Mutating a nanobody against a bacterial nucleotidyltransferase domain protein

The target is a bacterial polymerase beta nucleotidyltransferase domain-containing protein.

Target sequence: MELNLTHISPLPTSVIEFIESLAKNINVNRIIVFGSRANSDYNKYSDLDLAIDAPSITKIEWLQIKEYAYYDVRTVIQISLIHYNINPLRLQNQILTTGKIIYVK

Starting nanobody, numbered sequentially along the chain: QVQLVESGGGLVQAGGSLKVSCAASGRGASKQTMAWFRQAPGKEREFVSGITYYGNTEYADSVKGRFTISRDNTKNTVSLQMDSLKPEDTAVYYCAADKNYFSISVRPESYDYWGQGTQVTVSS

The predicted pose of the binder on its target:
Amino acid sequence: MELNLTHISPLPTSVIEFIESLAKNINVNRIIVFGSRANSDYNKYSDLDLAIDAPSITKIEWLQIKEYAYYDVRTVIQISLIHYNINPLRLQNQILTTGKIIYVK
Amino acid sequence: QVQLVESGGGLVQAGGSLKVSCAASGRGASKQTMAWFRQAPGKEREFVSGITYYGNTEYADSVKGRFTISRDNTKNTVSLQMDSLKPEDTAVYYCAADKNYFSISVRPESYDYWGQGTQVTVSS
């Protein structure tokens, strides 16, 4: 499944470029949007909550991605990143049930 | 624009070692993901190794344990140390750069900038 942003638009260009760079990453299997933008009532300023399915990513690489998102993605919207694979199964299931998968490797 | 120049290719006997280097220059050259690809005659260009600005690395399975990628951010140089070389490693080796600096892709189309290539030939 190619990257599909149509159901969570509009997004700033910097945020689109960030998500595209995540989808290119060899360690990323899926990108799941959850929270506000997974629901019909969001607006262009709503937070972006991303769960990243990356089972082989190292802790150091994951921290560097979070640091990049915090310091280098210039945007007015708040980006929250969850490493899907380290969360309990109940939370993983909740993210998949209530979220939208926007990318599959 | 980022400009990439490879050097260090040559002829070596099987079991030998060779180091190829890639110098990056121009606007934005210091903060990029860099990768090595190779292309043998009649084959598609294939991923060999990549390194992020932060120093995270990836290797193709065929070269793991034999090849080591490294970077010197003060000189904007990426190197590939190739040990235990096999005739199957014979190819033109290309340096590539992606404007992002936290992700390594195995897909050639993900890379914005390319060098001219350097020939590596491994004789039996």
């Amino acid at each position: 499944m190619e990257l599909n942003l149509t159901h969570i638009s509009p997004l700033p260009t910097s945020v689109i470029e960030f998500i595209e760079s995540l989808a290119k990453n060899i360690n990323v299997n899926r990108i799941i949007v959850f929270g506000s933008r997974a629901n019909s009532d969001y607006n262009k300023y709503s937070d972006l909550d991303l769960a990243i399915d990356a089972p082989s990513i190292t802790k150091i690489e994951w921290l560097q991605i979070k640091e990049y998102a915090y310091y280098d993605v210039r945007t007015v919207i708040q980006i929250s990143l969850i490493h899907y694979n380290i969360n309990p199964l109940r939370l993983q299931n909740q993210i998949l049930t209530t979220g939208k998968i926007i990318y599959v490797k | 624009q980022v400009q990439l120049v490879e050097s260090g290719g040559g002829l070596v006997q099987a079991g030998g070692s060779l180091k190829v280097s890639c110098a990056a220059s121009g606007r934005g050259a210091s903060k990029q993901t860099m990768a090595w690809f190779r292309q043998a005659p009649g084959k598609e260009r294939e991923f060999v190794s990549g390194i992020t600005y932060y120093g995270n690395t990836e290797y193709a399975d065929s070269v793991k344990g034999r090849f080591t990628i490294s970077r010197d951010n003060t000189k904007n140089t990426v190197s590939l140390q190739m040990d235990s070389l096999k005739p199957e490693d014979t190819a033109v080796y290309y340096c590539a750069a992606d404007k992002n600096y936290f992700s390594i892709s195995v897909r050639p189309e993900s890379y914005d900038y390319w060098g001219q290539g350097t020939q590596v030939t491994v004789s039996s």

All structures and binding effects here are model predictions, so experiments might show something different.

The first round makes R107K in the nanobody's CDR3, and predicted binding is reduced. Arg107 hydrogen-bonds to the backbone of target Ala23, whereas lysine finds no lasting partner. It keeps the positive charge but is shorter and has fewer hydrogen-bond donors, which may explain the lost contact, though not necessarily the decline. The starting design remains the current lead.

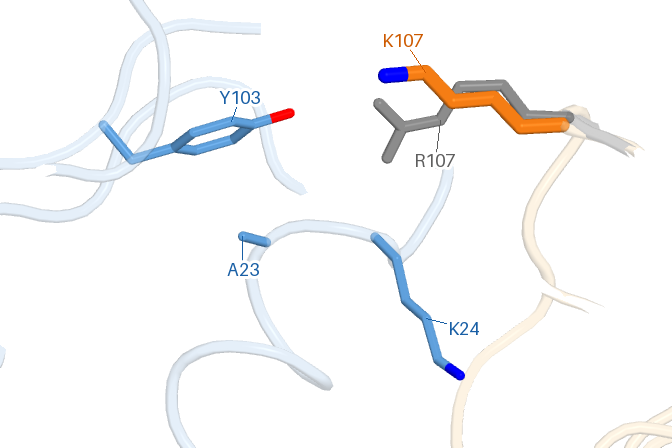
R107K near target Ala23, Lys24 and Tyr103, with the old side chain in gray, the new one in orange and target residues in blue. These views use one predicted model apiece and draw its polar contacts as dashes; some don't hold up in repeat predictions, and the text doesn't count them.

With N100H, also in CDR3, computed binding goes down. Histidine rests against target Ser21 just as asparagine does, but the nearby binder residue Phe102 loses contact with target Leu22. The larger ring may nudge the loop and unsettle Phe102. Asn100 is kept.

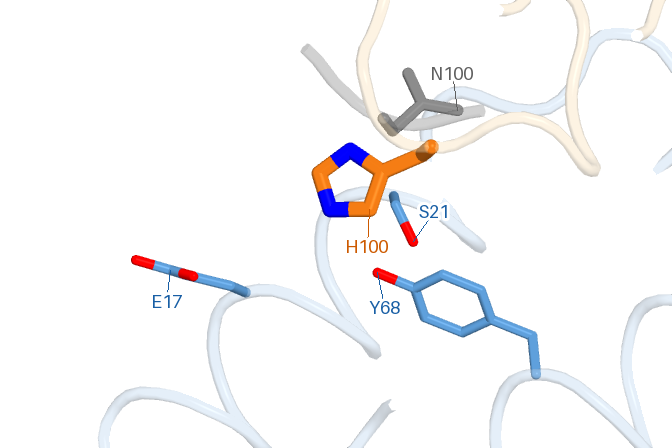
N100H with target Glu17, Ser21 and Tyr68.

The CDR3 mutation D98R is predicted to bind far worse. Asp98 only grazes target Lys24, and with arginine the nanobody can no longer be placed reliably on the target. Reversing the charge beside a lysine could introduce repulsion, and the longer side chain may also disturb the loop. The mutation is dropped.

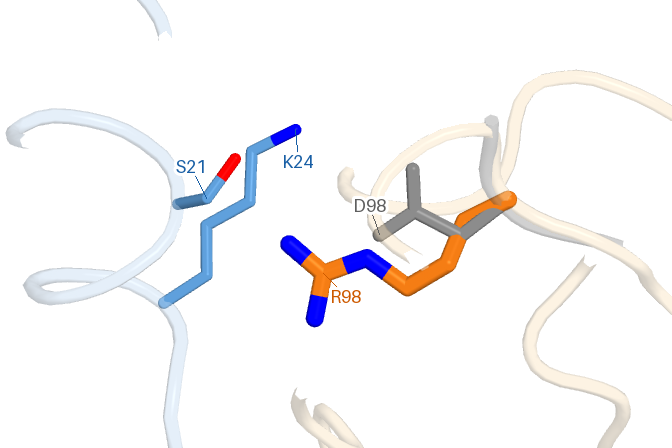
D98R overlaid on the earlier design's pose, with target Ser21 and Lys24.

Next comes Y54I in CDR2, and the modelled interface deteriorates sharply. Tyr54 lies against Gln64 on a target helix, while the isoleucine variant has no dependable binding orientation. A short, branched side chain probably cannot reproduce the reach and flat face of tyrosine, so Tyr54 stays.

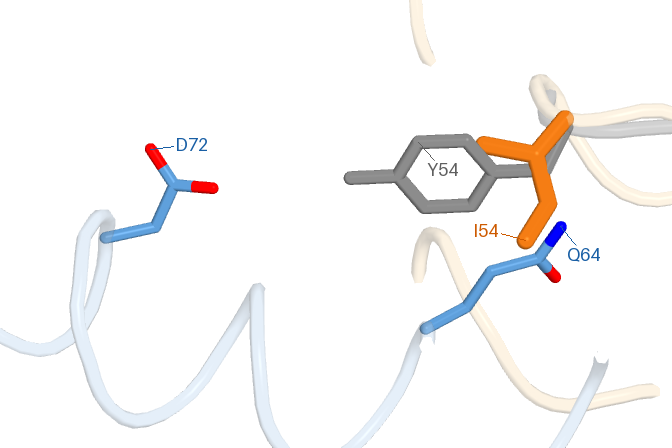
Y54I overlaid on the earlier design's pose, with target Gln64 and Asp72.

F102R, in CDR3, greatly reduces predicted binding. Phe102 nestles among target Phe18, Ser21, Leu22, Ile65 and Tyr68, a largely hydrophobic site formed by helical residues. The arginine variant gives no trustworthy complex. Burying a charge here would mean stripping away its water with little compensation, a likely reason for the result. The current lead keeps phenylalanine.

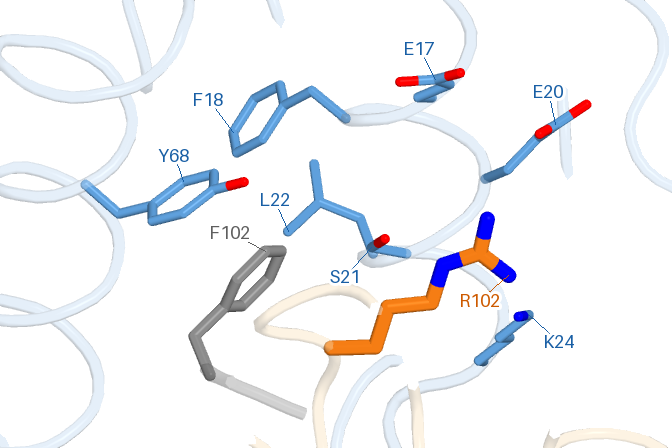
F102R overlaid on the earlier design's pose, with target Glu17, Phe18, Glu20, Ser21, Leu22, Lys24 and Tyr68.

Y101M/S103N changes both neighbors of Phe102 and is far inferior by the score. In the current lead, Tyr101 leans on target Tyr68 and hydrogen-bonds to Asp72. Ser103 sits against target Asn25 and hydrogen-bonds to it and to the backbone of Ser21. The variant's placement is uncertain. Methionine lacks the tyrosine hydroxyl, and asparagine may be too large for the serine's niche, but their effects cannot be separated. Neither is retained.

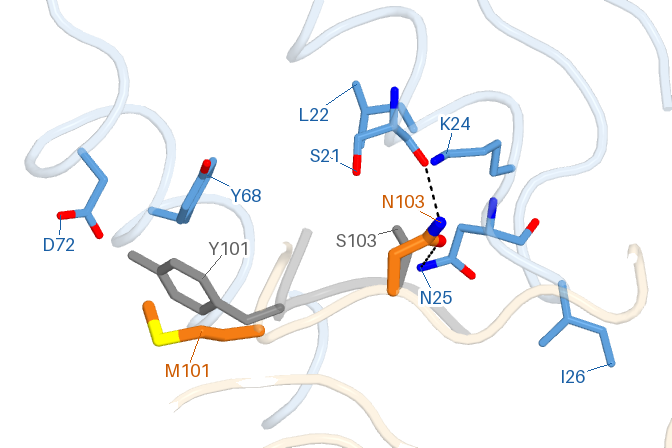
Y101M/S103N with target Ser21, Leu22, Lys24, Asn25, Ile26, Tyr68 and Asp72.

Further along CDR3, I104F/V106P makes computed binding fall steeply. Both original residues meet Ile26 in a target loop, Ile104 through a hydrogen bond between backbones and Val106 through nonpolar contact. No convincing arrangement emerges for the variant. Backbone pairing needs precise geometry, which either a bulky ring or a proline's restricted backbone could upset. The pair is discarded.

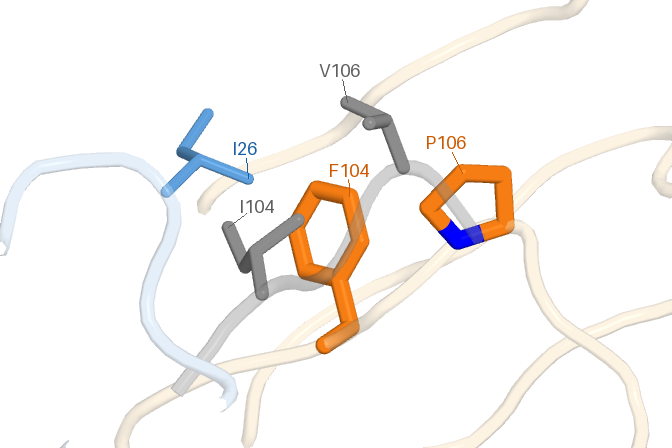
I104F/V106P with target Ile26.

The round with N56Y/S110Y also yields much weaker predicted binding. Asn56 in CDR2 touches target Glu61 and hydrogen-bonds to Gln64, while Ser110 in CDR3 lies against target Lys24. With tyrosines at both positions, the docking becomes unreliable. Large rings may crowd places that fit small polar side chains, although this round cannot say which one matters. The current lead is unchanged.

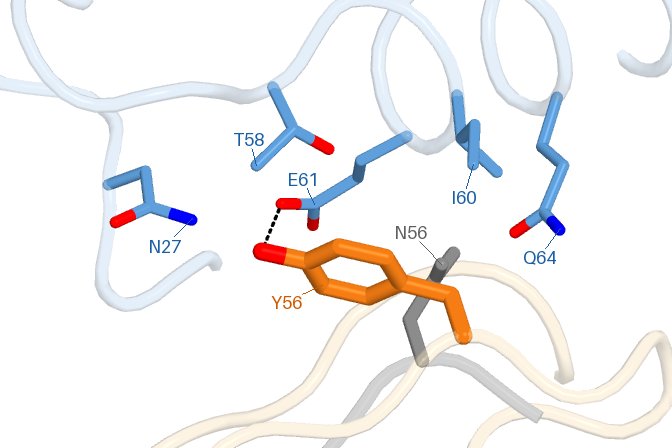
N56Y, from the N56Y/S110Y pair, with target Asn27, Thr58, Ile60, Glu61 and Gln64.

For D98L/S105Y, the modelled interface deteriorates severely. Both CDR3 residues adjoin target Lys24, Asp98 faintly and Ser105 more closely, and the variant has no well-defined place on the target. Leucine removes a charge that complements the lysine, and tyrosine adds considerable bulk beside it. Either could be responsible, and both are set aside.

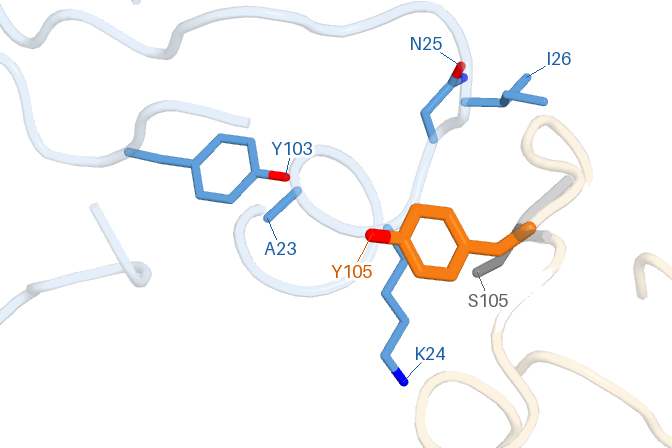
S105Y, from the D98L/S105Y pair, with target Ala23, Lys24, Asn25, Ile26 and Tyr103.

With Y101T/R107S in CDR3, predicted binding is improved. Thr101 merely brushes target Tyr68 and gives up the hydrogen bond to Asp72. Ser107 loses the hydrogen bond to the Ala23 backbone and makes no persistent target contact. The contacts therefore do not explain the gain, and neither mutation can be credited alone. Those hydrogen bonds are evidently dispensable in this combination, so the loss of the Ala23 bond is an incomplete explanation for R107K. This variant becomes the current lead, carrying both mutations forward.

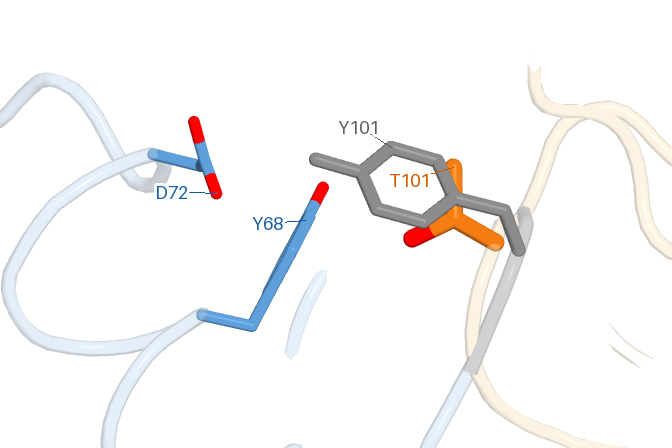
Y101T, from the Y101T/R107S pair, with target Tyr68 and Asp72.

On this background, N100G/F102E is predicted to bind much worse. The mutations remove the side chain that meets target Ser21 and replace the ring in the hydrophobic site with a carboxylate, leaving no credible complex. An unfavorable buried charge would agree with F102R, but glycine could also loosen the loop. Neither mutation is adopted.

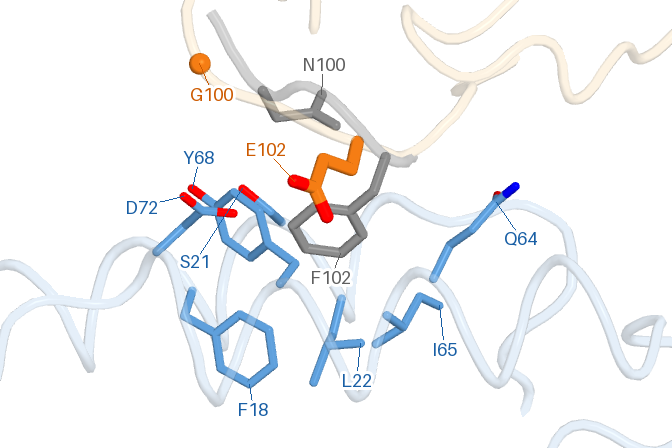
N100G/F102E overlaid on the earlier design's pose, with target Phe18, Ser21, Leu22, Gln64, Ile65, Tyr68 and Asp72.

T101V sends computed binding sharply down. Valine is nearly the same shape as threonine, with a methyl in place of the hydroxyl, yet the variant cannot be positioned with any certainty. Thr101 has only a faint contact with target Tyr68, so the contacts offer no explanation for so large an effect. Threonine stays.

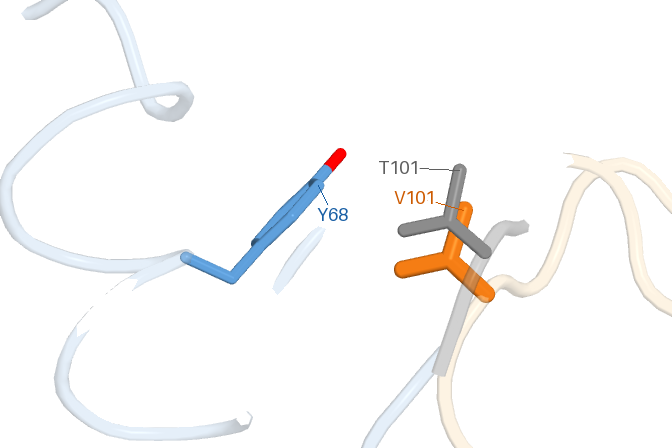
T101V with target Tyr68.

The modelled interface deteriorates greatly with F102H. Histidine keeps an aromatic ring at the position facing target Phe18, Leu22, Ile65 and Tyr68, but the binding orientation becomes doubtful. Its ring is smaller and more polar than that of phenylalanine. Taken with the charged replacements, this suggests that the site needs a nonpolar occupant and that aromaticity alone is insufficient. Phe102 is retained.

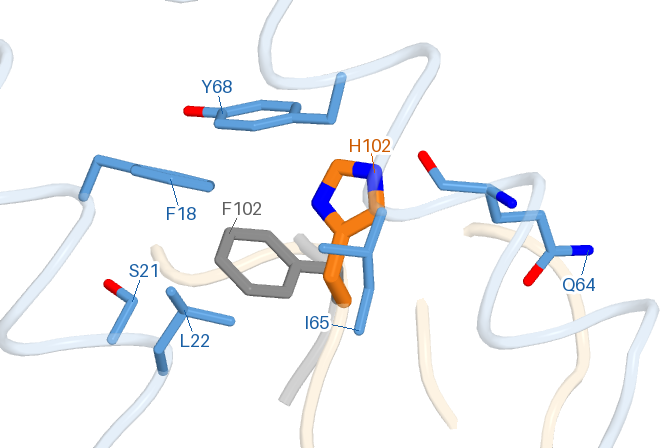
F102H overlaid on the earlier design's pose, with target Phe18, Ser21, Leu22, Gln64, Ile65 and Tyr68.

Y54F/T101W is far inferior to the current lead by the score. It removes the hydroxyl from the CDR2 ring that meets target Gln64 and puts a very large side chain beside target Tyr68. The resulting complex is too uncertain to assign contacts. Tryptophan may not fit, or the Tyr54 hydroxyl may matter in a way its contacts do not reveal. Both mutations are dropped.

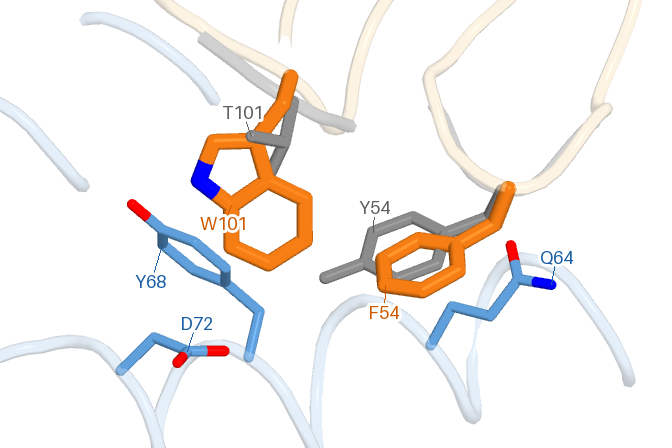
Y54F/T101W overlaid on the earlier design's pose, with target Gln64, Tyr68 and Asp72.

When S110Y is made alone, predicted binding is strongly reduced. The serine's contact with target Lys24 gives way to an unreliably docked complex, plausibly because the ring is too large for this spot. Tyrosine here is thus enough to cause a large predicted loss in the current lead, which leaves the effect of N56Y in the earlier pair unknown. Ser110 stays.

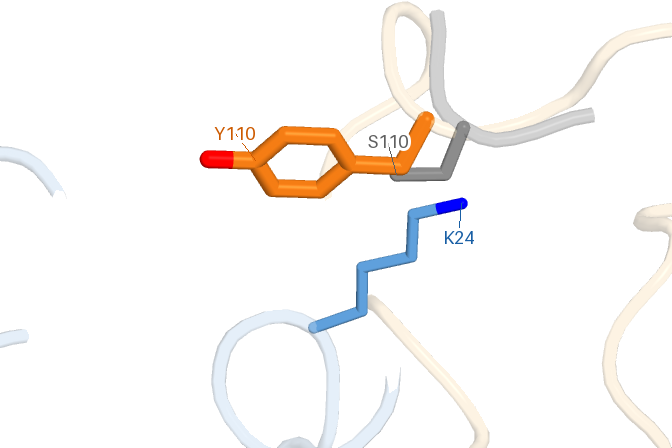
S110Y with target Lys24.

S110N, at the same position, makes computed binding go up. Asparagine maintains the contact with target Lys24, while in CDR2 Asn56 loses its hydrogen bond to target Gln64. A modest polar side chain may suit the lysine's surroundings better than a large ring, but the contacts do not show why it surpasses serine. Asn110 joins Thr101 and Ser107 in the current lead.

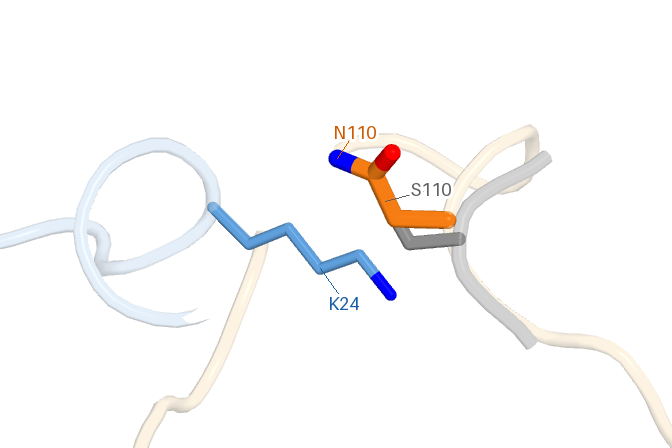
S110N with target Lys24.

With T101P, the modelled interface improves. Proline sits against target Tyr68, which threonine only brushes. Elsewhere, binder Lys99 gains a salt bridge with target Glu17, the backbone of Phe102 hydrogen-bonds to Asn25, and Asn56 recovers its hydrogen bond to Gln64. Binder Glu58 also no longer lies close to the like charge of target Glu61. Proline rings stack well on aromatic side chains, but the valine result argues against hydrophobicity alone as the cause. The scattered changes suggest that proline holds CDR3 in a shape that seats the whole nanobody better. It is carried forward.

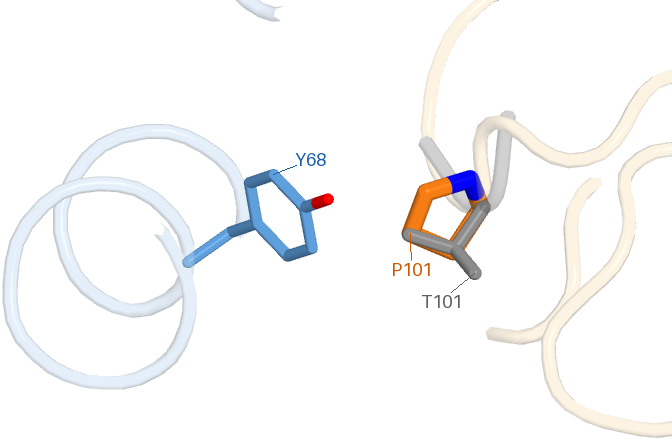
T101P with target Tyr68.

This variant is the best design overall, differing from the start by Y101P/R107S/S110N. It is predicted to bind far better than the starting nanobody, with a confidently modelled interface.

Final sequence: QVQLVESGGGLVQAGGSLKVSCAASGRGASKQTMAWFRQAPGKEREFVSGITYYGNTEYADSVKGRFTISRDNTKNTVSLQMDSLKPEDTAVYYCAADKNPFSISVSPENYDYWGQGTQVTVSS

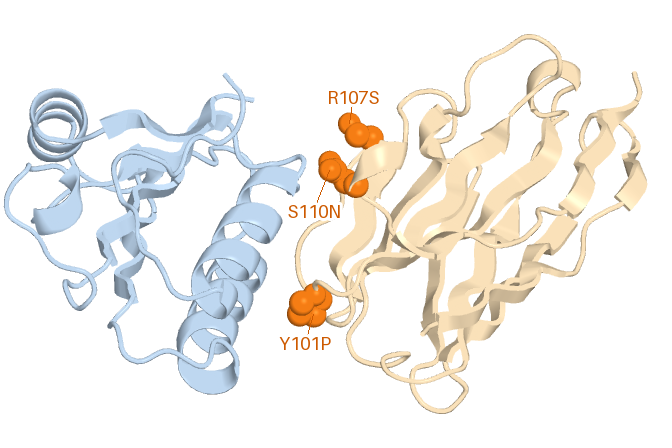
The whole final complex, with the target in pale blue, the binder in pale orange and side chains that differ from the start as orange spheres.

Against this target, the predictions favor a nonpolar ring, phenylalanine at binder position 102, in the site formed by target Phe18, Ser21, Leu22, Ile65 and Tyr68. Beside it, they favor proline at 101 against Tyr68, asparagine at 100 against Ser21, and the small hydrogen-bonding Ser103 at Ser21 and Asn25. Target Ile26 is met by the backbone of Ile104 and the nonpolar side chain of Val106, though these residues and Ser103 are only varied in pairs.

Around target Lys24, the favored side chains are compact and polar: Ser105, Asn110 and Asp98, which forms a salt bridge with it in the final model. Binder Lys99 complements target Glu17. In CDR2, Tyr54 and Asn56 cover target Gln64, with Asn56 also meeting Glu61, while Glu58 touches Ile26 and hydrogen-bonds to Asn27. Position 107 needs no target contact when it is serine in this design.

The predictions disfavor charged or polar replacements at 102, arginine at 98, tyrosine at 110 and isoleucine at 54. They also warn against assuming that a similar side chain is safe, since histidine at 100, valine at 101 and lysine at 107 each reduce computed binding.